Student: The target is a DUF6894 domain-containing protein from Methylobacterium.

Target sequence: MPRYFFDVMDSTQSVPDEAGLDCRDLGEACRQAHALIAEAMSGPESTRIDWCAWRVEVRDEARGLVFTVPFLPR

Starting nanobody, numbered sequentially: QVQLQESGGGLVQAGGSLRLSCAASGNIHGIYLMGWYRQAPGKEREFVASISISGTTSYADSVKGRFTISRDNAKNTVYLQMNSLKPEDTAVYYCAVYKLELSGRFKWSDYWGQGTQVTVSS

Folding the sequences together gives this model.
Amino acid sequence: MPRYFFDVMDSTQSVPDEAGLDCRDLGEACRQAHALIAEAMSGPESTRIDWCAWRVEVRDEARGLVFTVPFLPR
Amino acid sequence: QVQLQESGGGLVQAGGSLRLSCAASGNIHGIYLMGWYRQAPGKEREFVASISISGTTSYADSVKGRFTISRDNAKNTVYLQMNSLKPEDTAVYYCAVYKLELSGRFKWSDYWGQGTQVTVSS
């Protein structure tokens, strides 16, 4: 299975995903990115965080950017 | 692995002012929210104020207009300026940090200081 890395960031900080996750295909990687956003936004005190600049950058094993998912839909 | 050190508590007369400080140290990457909570004797801990990494502030209704939260990004320190203090502000004030952890999978963690006593006499 290909491995994808789900880095989380906003305009000021980047939190790299060092472990990654094995995904069957890009569709699963996309579903995992959305699941991660949902978990992050359901955390304690999440309503006090301004999510507008937050995003997930999904990278492959070559560390190339594959796609980006913003926390807030446009 | 975030350590929080609070300071600035004490005894003050009603109408007075205090400034609380909370310095965060250790693994400070991924800190997205810092704030203050308080607990009076016989009551539940309640939210006071918070500031996000982007500078967005939030306040409990009971302190709006009297308390101001601010952050010194260079020092990873948050301040609570408390003006027009009332006896009902008497409590132990706790600093808290809300952080995203990436050991394995994404997790939110909260870190708490030991608290600093604020006593407002009438």

All structures and binding changes here come from computational prediction, not measurement.

What does Y32F do?

Tutor: It is predicted to strengthen binding greatly and becomes the current lead. In CDR1, Tyr32 touched the target's Gln13, Val15 and Trp54. Phe32 trades Gln13 for Val8, Ile49 and Trp51, a hydrophobic patch that probably suits a ring without a hydroxyl. The pose shifts, and the binder's Gly30 and Ile31 lose their backbone hydrogen bonds to Gln13.

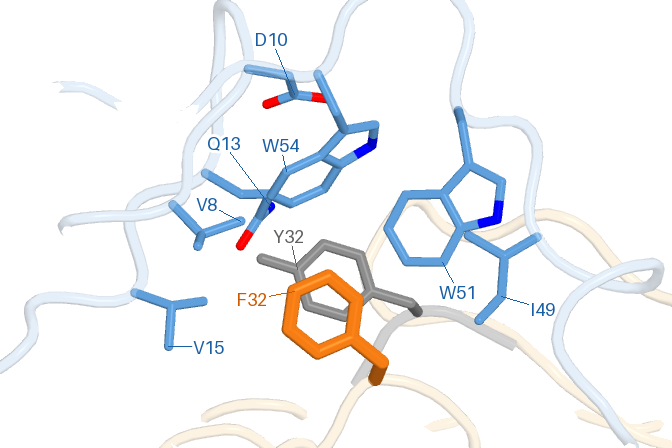
Y32F, with the old side chain gray, the new one orange, and target residues including Val15, Trp51 and Trp54 blue. Throughout, dashed lines are the polar contacts of just the one model drawn; the text goes by what most predictions agree on, which may be fewer bonds.

Student: What about I53P+Y98R?

Tutor: The modelled interaction gets much weaker. Ile53 in CDR2 contacted the target's Gln13 and Trp54, and Tyr98 in CDR3 its Glu45. The variant cannot be placed reliably, and either substitution could be responsible.

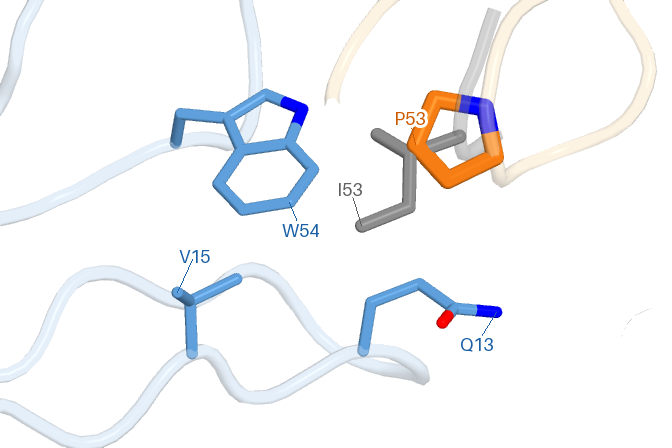
I53P near target Gln13 and Trp54, with the variant laid onto the earlier pose.

Student: And L100I, in CDR3?

Tutor: Predicted binding weakens sharply. Leu100 rested against the target's Ala40, which Ile100 only grazes. Branching nearer the backbone may fit poorly here.

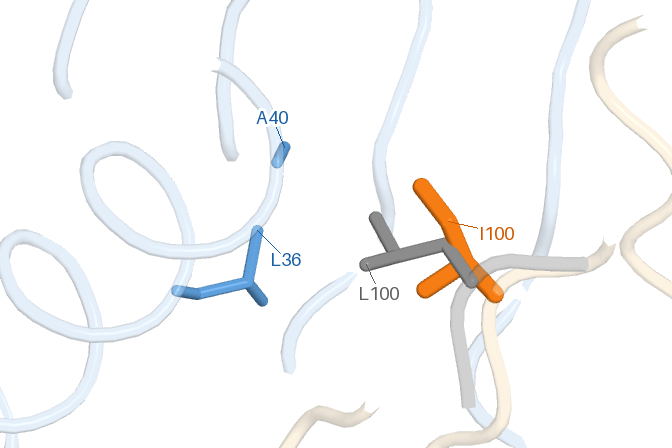
L100I beside target Leu36 and Ala40.

Student: How does L102R fare?

Tutor: Modelled binding is about unchanged, so the lead stays. This CDR3 leucine touched the target's Val8, Asp17 and Leu36. Arginine forms a salt bridge with Asp17, perhaps offsetting the lost hydrophobic contact.

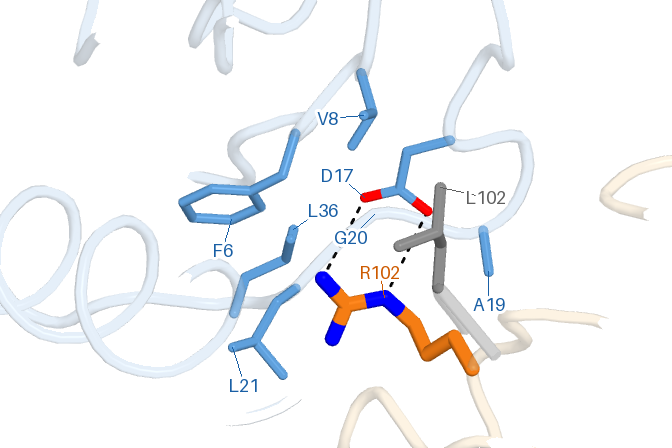
L102R among target Val8, Asp17 and Leu36.

Student: What happens with L33Y?

Tutor: It is predicted to weaken binding substantially. Leu33 in CDR1 met the target's Glu45 and Arg48. Tyrosine contacts Pro44, Glu45 and Ile49 and hydrogen-bonds to the backbone of Glu45 and Ser46. However, the binder's Trp108 loses target Ile49 and Trp51, which may cost more than those bonds repay.

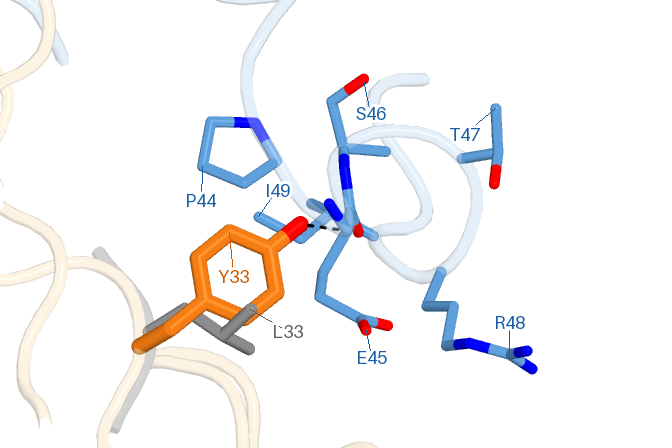
L33Y beside target Pro44, Glu45, Ser46 and Ile49.

Student: And W108I?

Tutor: The modelled interaction gets far weaker, with no dependable pose. Trp108 in CDR3 hydrogen-bonded to the target's backbone at Glu39 and Ala40 and lay against Ile49 and Trp51. Isoleucine has neither the broad ring nor its hydrogen-bond donor.

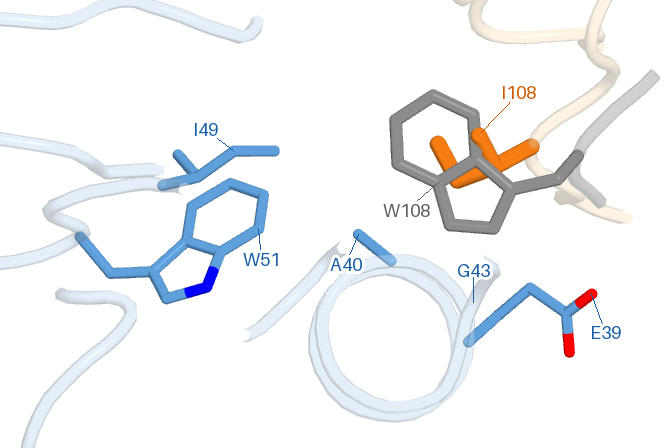
W108I with target Glu39, Ala40, Ile49 and Trp51.

Student: What does Y98R do alone?

Tutor: Binding is predicted to weaken. Tyr98 lay against the target's Glu45, whereas Arg98 forms a salt bridge with Asp17 in a different pose. That charge pair apparently cannot replace the earlier fit.

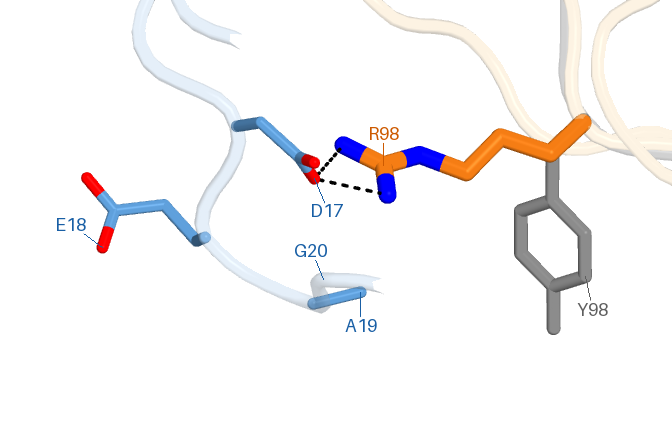
Y98R near target Asp17, with the old binder laid onto the new pose.

Student: How about F106V, in CDR3?

Tutor: Predicted binding hardly changes, and the lead stands. Phe106 touched the target's Phe6, Gln32 and Leu36. Valine keeps Leu36 and adds Glu39 and Ala40 on the helix, so the ring seems dispensable.

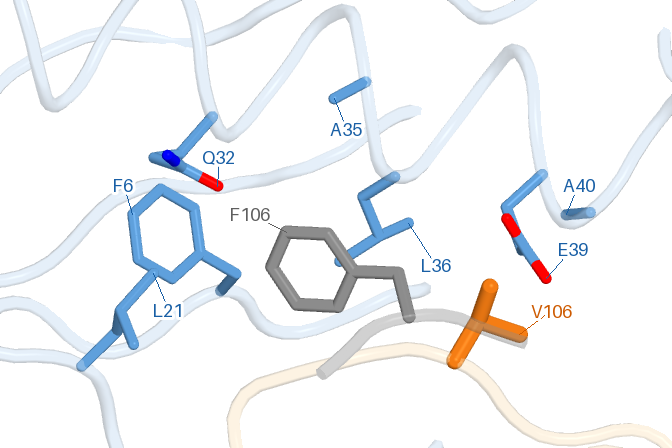
F106V with target Phe6, Leu36, Glu39 and Ala40.

Student: And F106P?

Tutor: The modelled interaction gets stronger, making this design the current lead. Proline gives up the target's Phe6 and Gln32 and sits against Leu36 and Glu39. The binder's Leu102 gains contact with target Asp7 and Pro16, plus a backbone hydrogen bond to Glu18. Proline may hold CDR3 in a favorable shape.

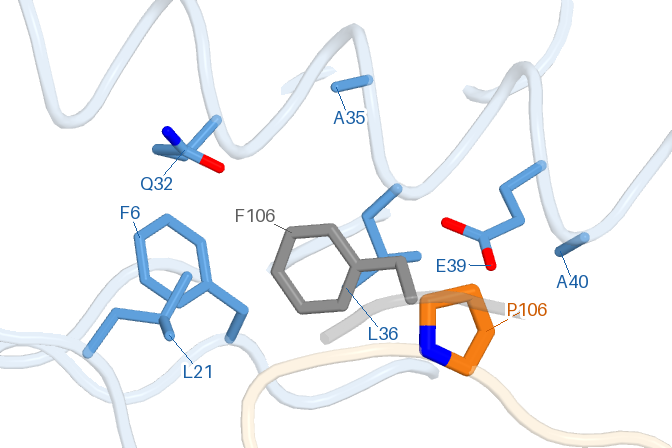
F106P with target Phe6, Leu36 and Glu39.

Student: What about Y98I?

Tutor: A large weakening of binding is predicted. Isoleucine still touches the target's Glu45, but the binder's framework Tyr37 loses its hydrogen bond to that glutamate, and Phe32 loses target Val15. The tyrosine ring may help seat its neighbors.

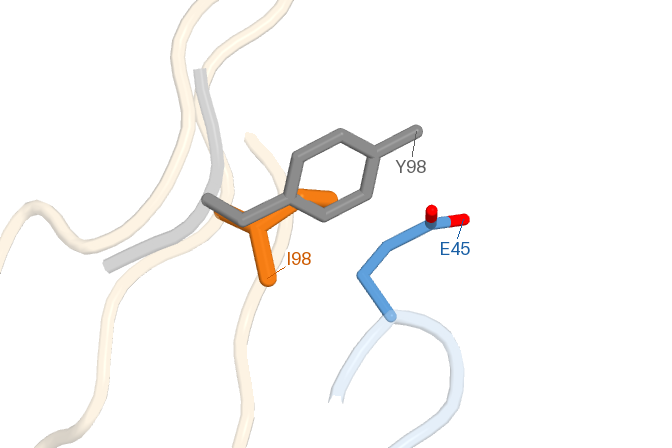
Y98I beside target Glu45.

Student: And F32S?

Tutor: Modelled binding gets weaker. Phe32 covered the target's Val15, Ile49, Trp51 and Trp54, while serine, probably too short, holds no lasting contact. The binder's Ile31 picks up both tryptophans, apparently without making up the loss.

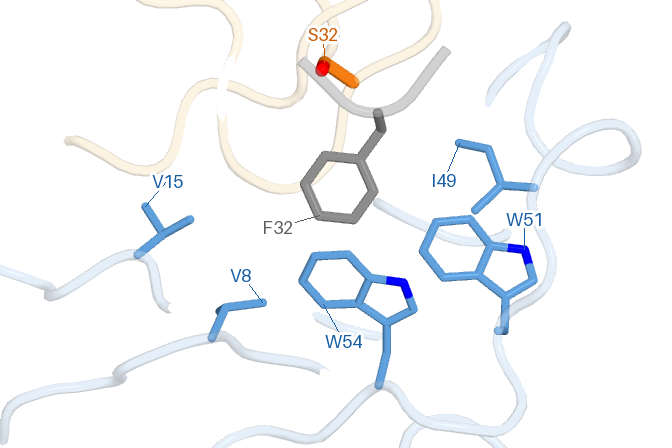
F32S with target Val15, Ile49, Trp51 and Trp54.

Student: What comes of F32H+S50L?

Tutor: Together they are predicted to weaken binding greatly. His32 keeps none of phenylalanine's hydrophobic contacts steadily. In CDR2, Ser50 brushed the target's Arg48, while Leu50 meets Glu45. The pose shifts, and the two effects cannot be separated.

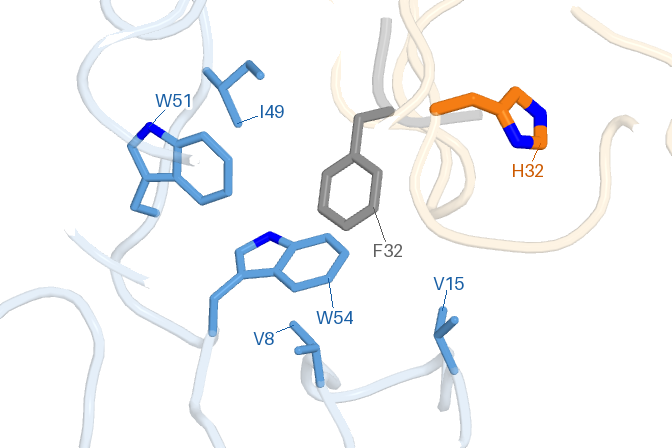
F32H with target Val15, Ile49, Trp51 and Trp54.

Student: And Y98L?

Tutor: The modelled interaction weakens. Leucine retains the target's Glu45 and adds Pro44, while the binder's Leu102 loses target Asp7. These modest changes do not clearly explain the result.

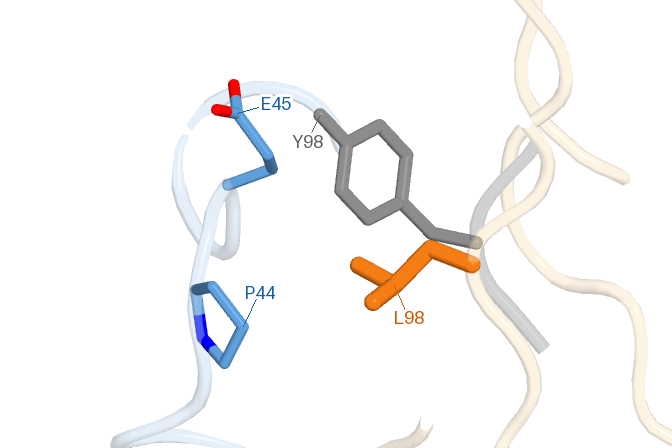
Y98L beside target Pro44 and Glu45.

Student: How does S52T+L102Y fare?

Tutor: Predicted binding gets much weaker. Thr52 in CDR2, like serine, only skims the target's Ile49. Tyr102 hydrogen-bonds to the target's backbone at Phe6 and Val15, but loses leucine's Val8 contact and backbone bond to Glu18. The binder's Gly104 also loses its bond to target Asp17. The ring may displace the loop, though neither substitution is isolated.

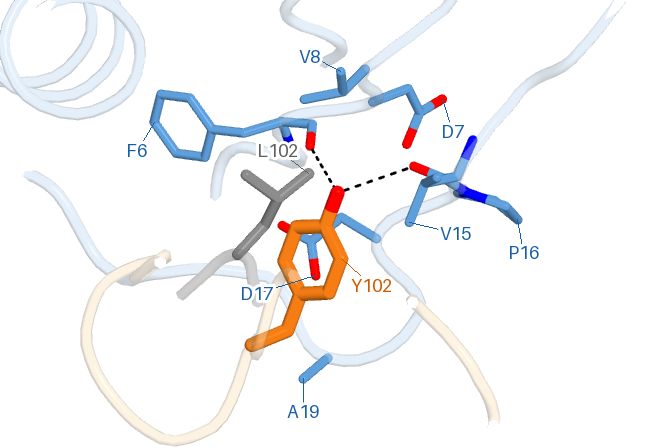
L102Y near target Phe6, Val15 and Asp17, with the old binder laid onto the new pose.

Student: What about F32Q+L102I?

Tutor: The pair is predicted to strengthen binding and becomes the current lead. The binder's Gln32 gives up most of the hydrophobic patch, but keeps the target's Trp54 and hydrogen-bonds to Gln13. Ile102 retains target Val8 and Asp17, releases Asp7, Val15 and Pro16, and reaches Leu36. Either substitution, or both, could account for the gain.

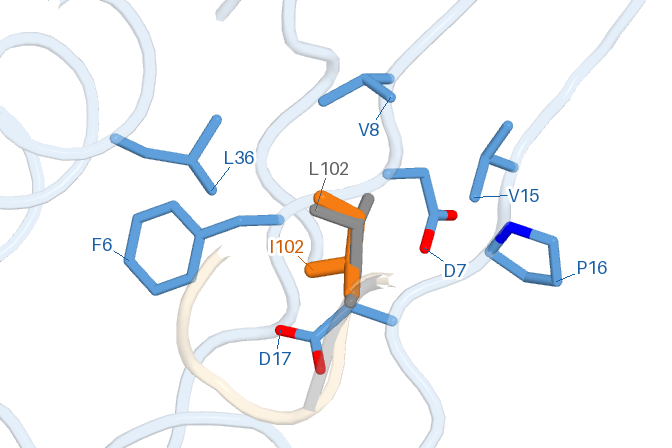
L102I with target Val8, Asp17 and Leu36.

Student: And L100H?

Tutor: The modelled interaction becomes far weaker, and no reliable pose emerges. Leu100 only lightly touched the target's Val8, Val15 and Trp54, but a polar ring may be hard to accommodate in those hydrophobic surroundings.

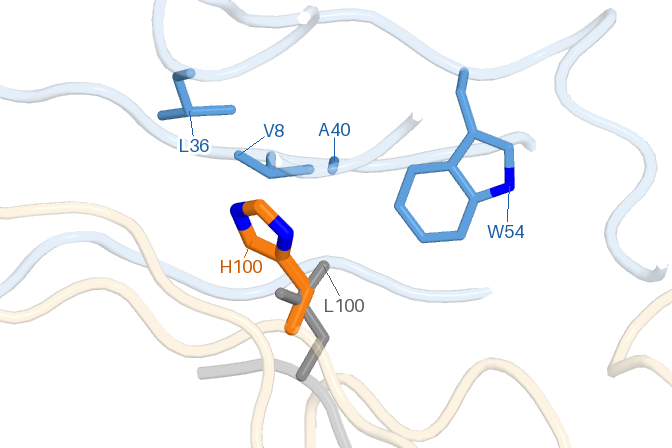
L100H with target Val8, Leu36, Ala40 and Trp54.

Student: What does I53V do?

Tutor: It leaves predicted binding essentially level, so Ile53 stays. Isoleucine grazed the target's Thr12 and Gln13, and valine still grazes Gln13, so there seems little to lose.

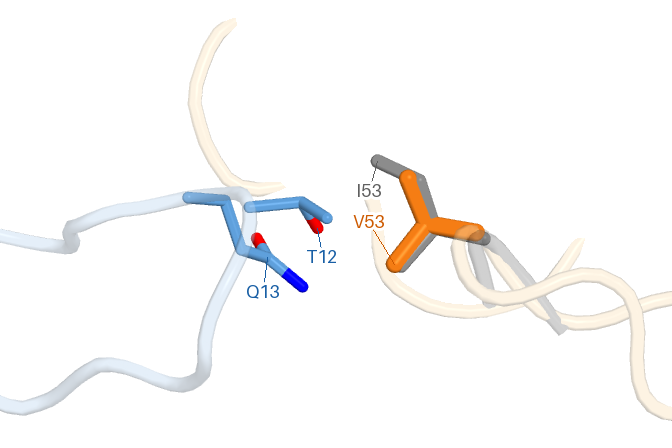
I53V near target Thr12 and Gln13.

Student: And H29F+L33V?

Tutor: Binding is expected to weaken. His29 in CDR1 hydrogen-bonded to the backbone of the target's Ser14, which phenylalanine's ring cannot do. The shorter Val33 touches target Ile49 in place of Glu45 and Arg48. Either loss could matter.

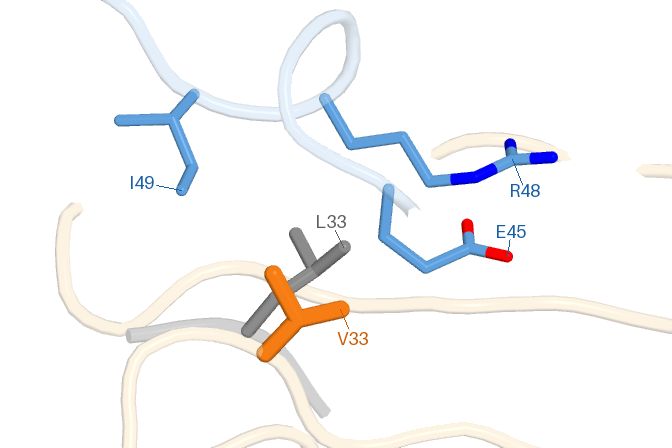
L33V with target Glu45, Arg48 and Ile49.

Student: What about S52D?

Tutor: The modelled interaction gets stronger, and this design takes the lead. Ser52 scarcely reached the target's Arg48. Aspartate lies against Ile49 and hydrogen-bonds to the backbone of Asp50, while the binder's Leu33 gains Ile49 and its Thr56 gains Asp50. The added bond plausibly anchors CDR2 to this target loop.

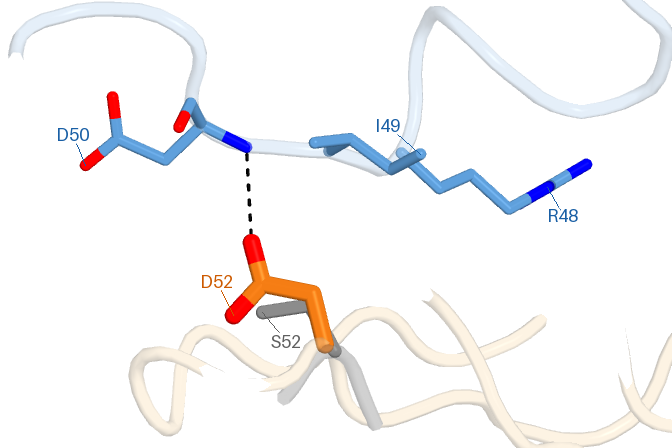
S52D with target Arg48, Ile49 and Asp50.

Student: Which design is best overall?

Tutor: That one, carrying Y32Q+S52D+L102I+F106P relative to the start, with far stronger predicted binding.

Its sequence: QVQLQESGGGLVQAGGSLRLSCAASGNIHGIQLMGWYRQAPGKEREFVASIDISGTTSYADSVKGRFTISRDNAKNTVYLQMNSLKPEDTAVYYCAVYKLEISGRPKWSDYWGQGTQVTVSS

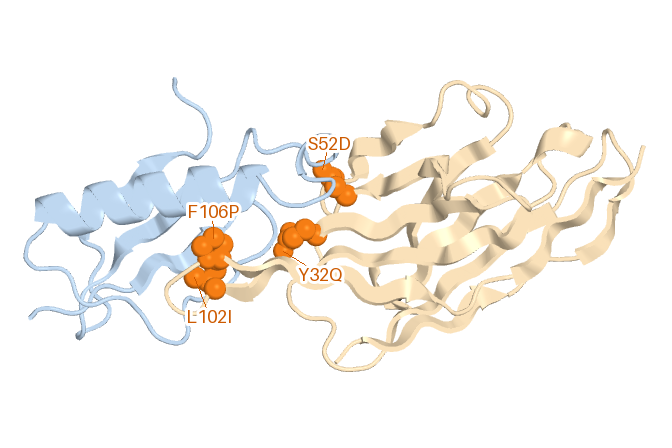
The final complex, with the target pale blue, the binder pale orange and side chains that differ from the start as orange spheres.

Student: What does this target want from a binder?

Tutor: The predictions favor hydrophobic contact edged with hydrogen bonds. In CDR3, they favor Trp108 against the target's Ile49 and Trp51, Tyr98 by Pro44 and Glu45, Leu100 by Trp54, and a compact Pro106 on the helix. Position 102 suits an aliphatic side chain near target Val8 and Leu36, though arginine is tolerated.

In CDR1, they favor Leu33 against the target's Glu45 and Arg48. Position 32 does best when it reaches target Trp54, as phenylalanine or, alongside Ile102, as glutamine bonded to Gln13. In CDR2, Asp52 supplies a bond to the target's backbone, while position 53 accepts isoleucine or valine.

They disfavor isoleucine at 108, arginine or aliphatic residues at 98, isoleucine or histidine at 100, tyrosine at 33 and serine at 32. A new salt bridge or hydrogen bond is no guarantee of stronger predicted binding when the surrounding fit is disturbed.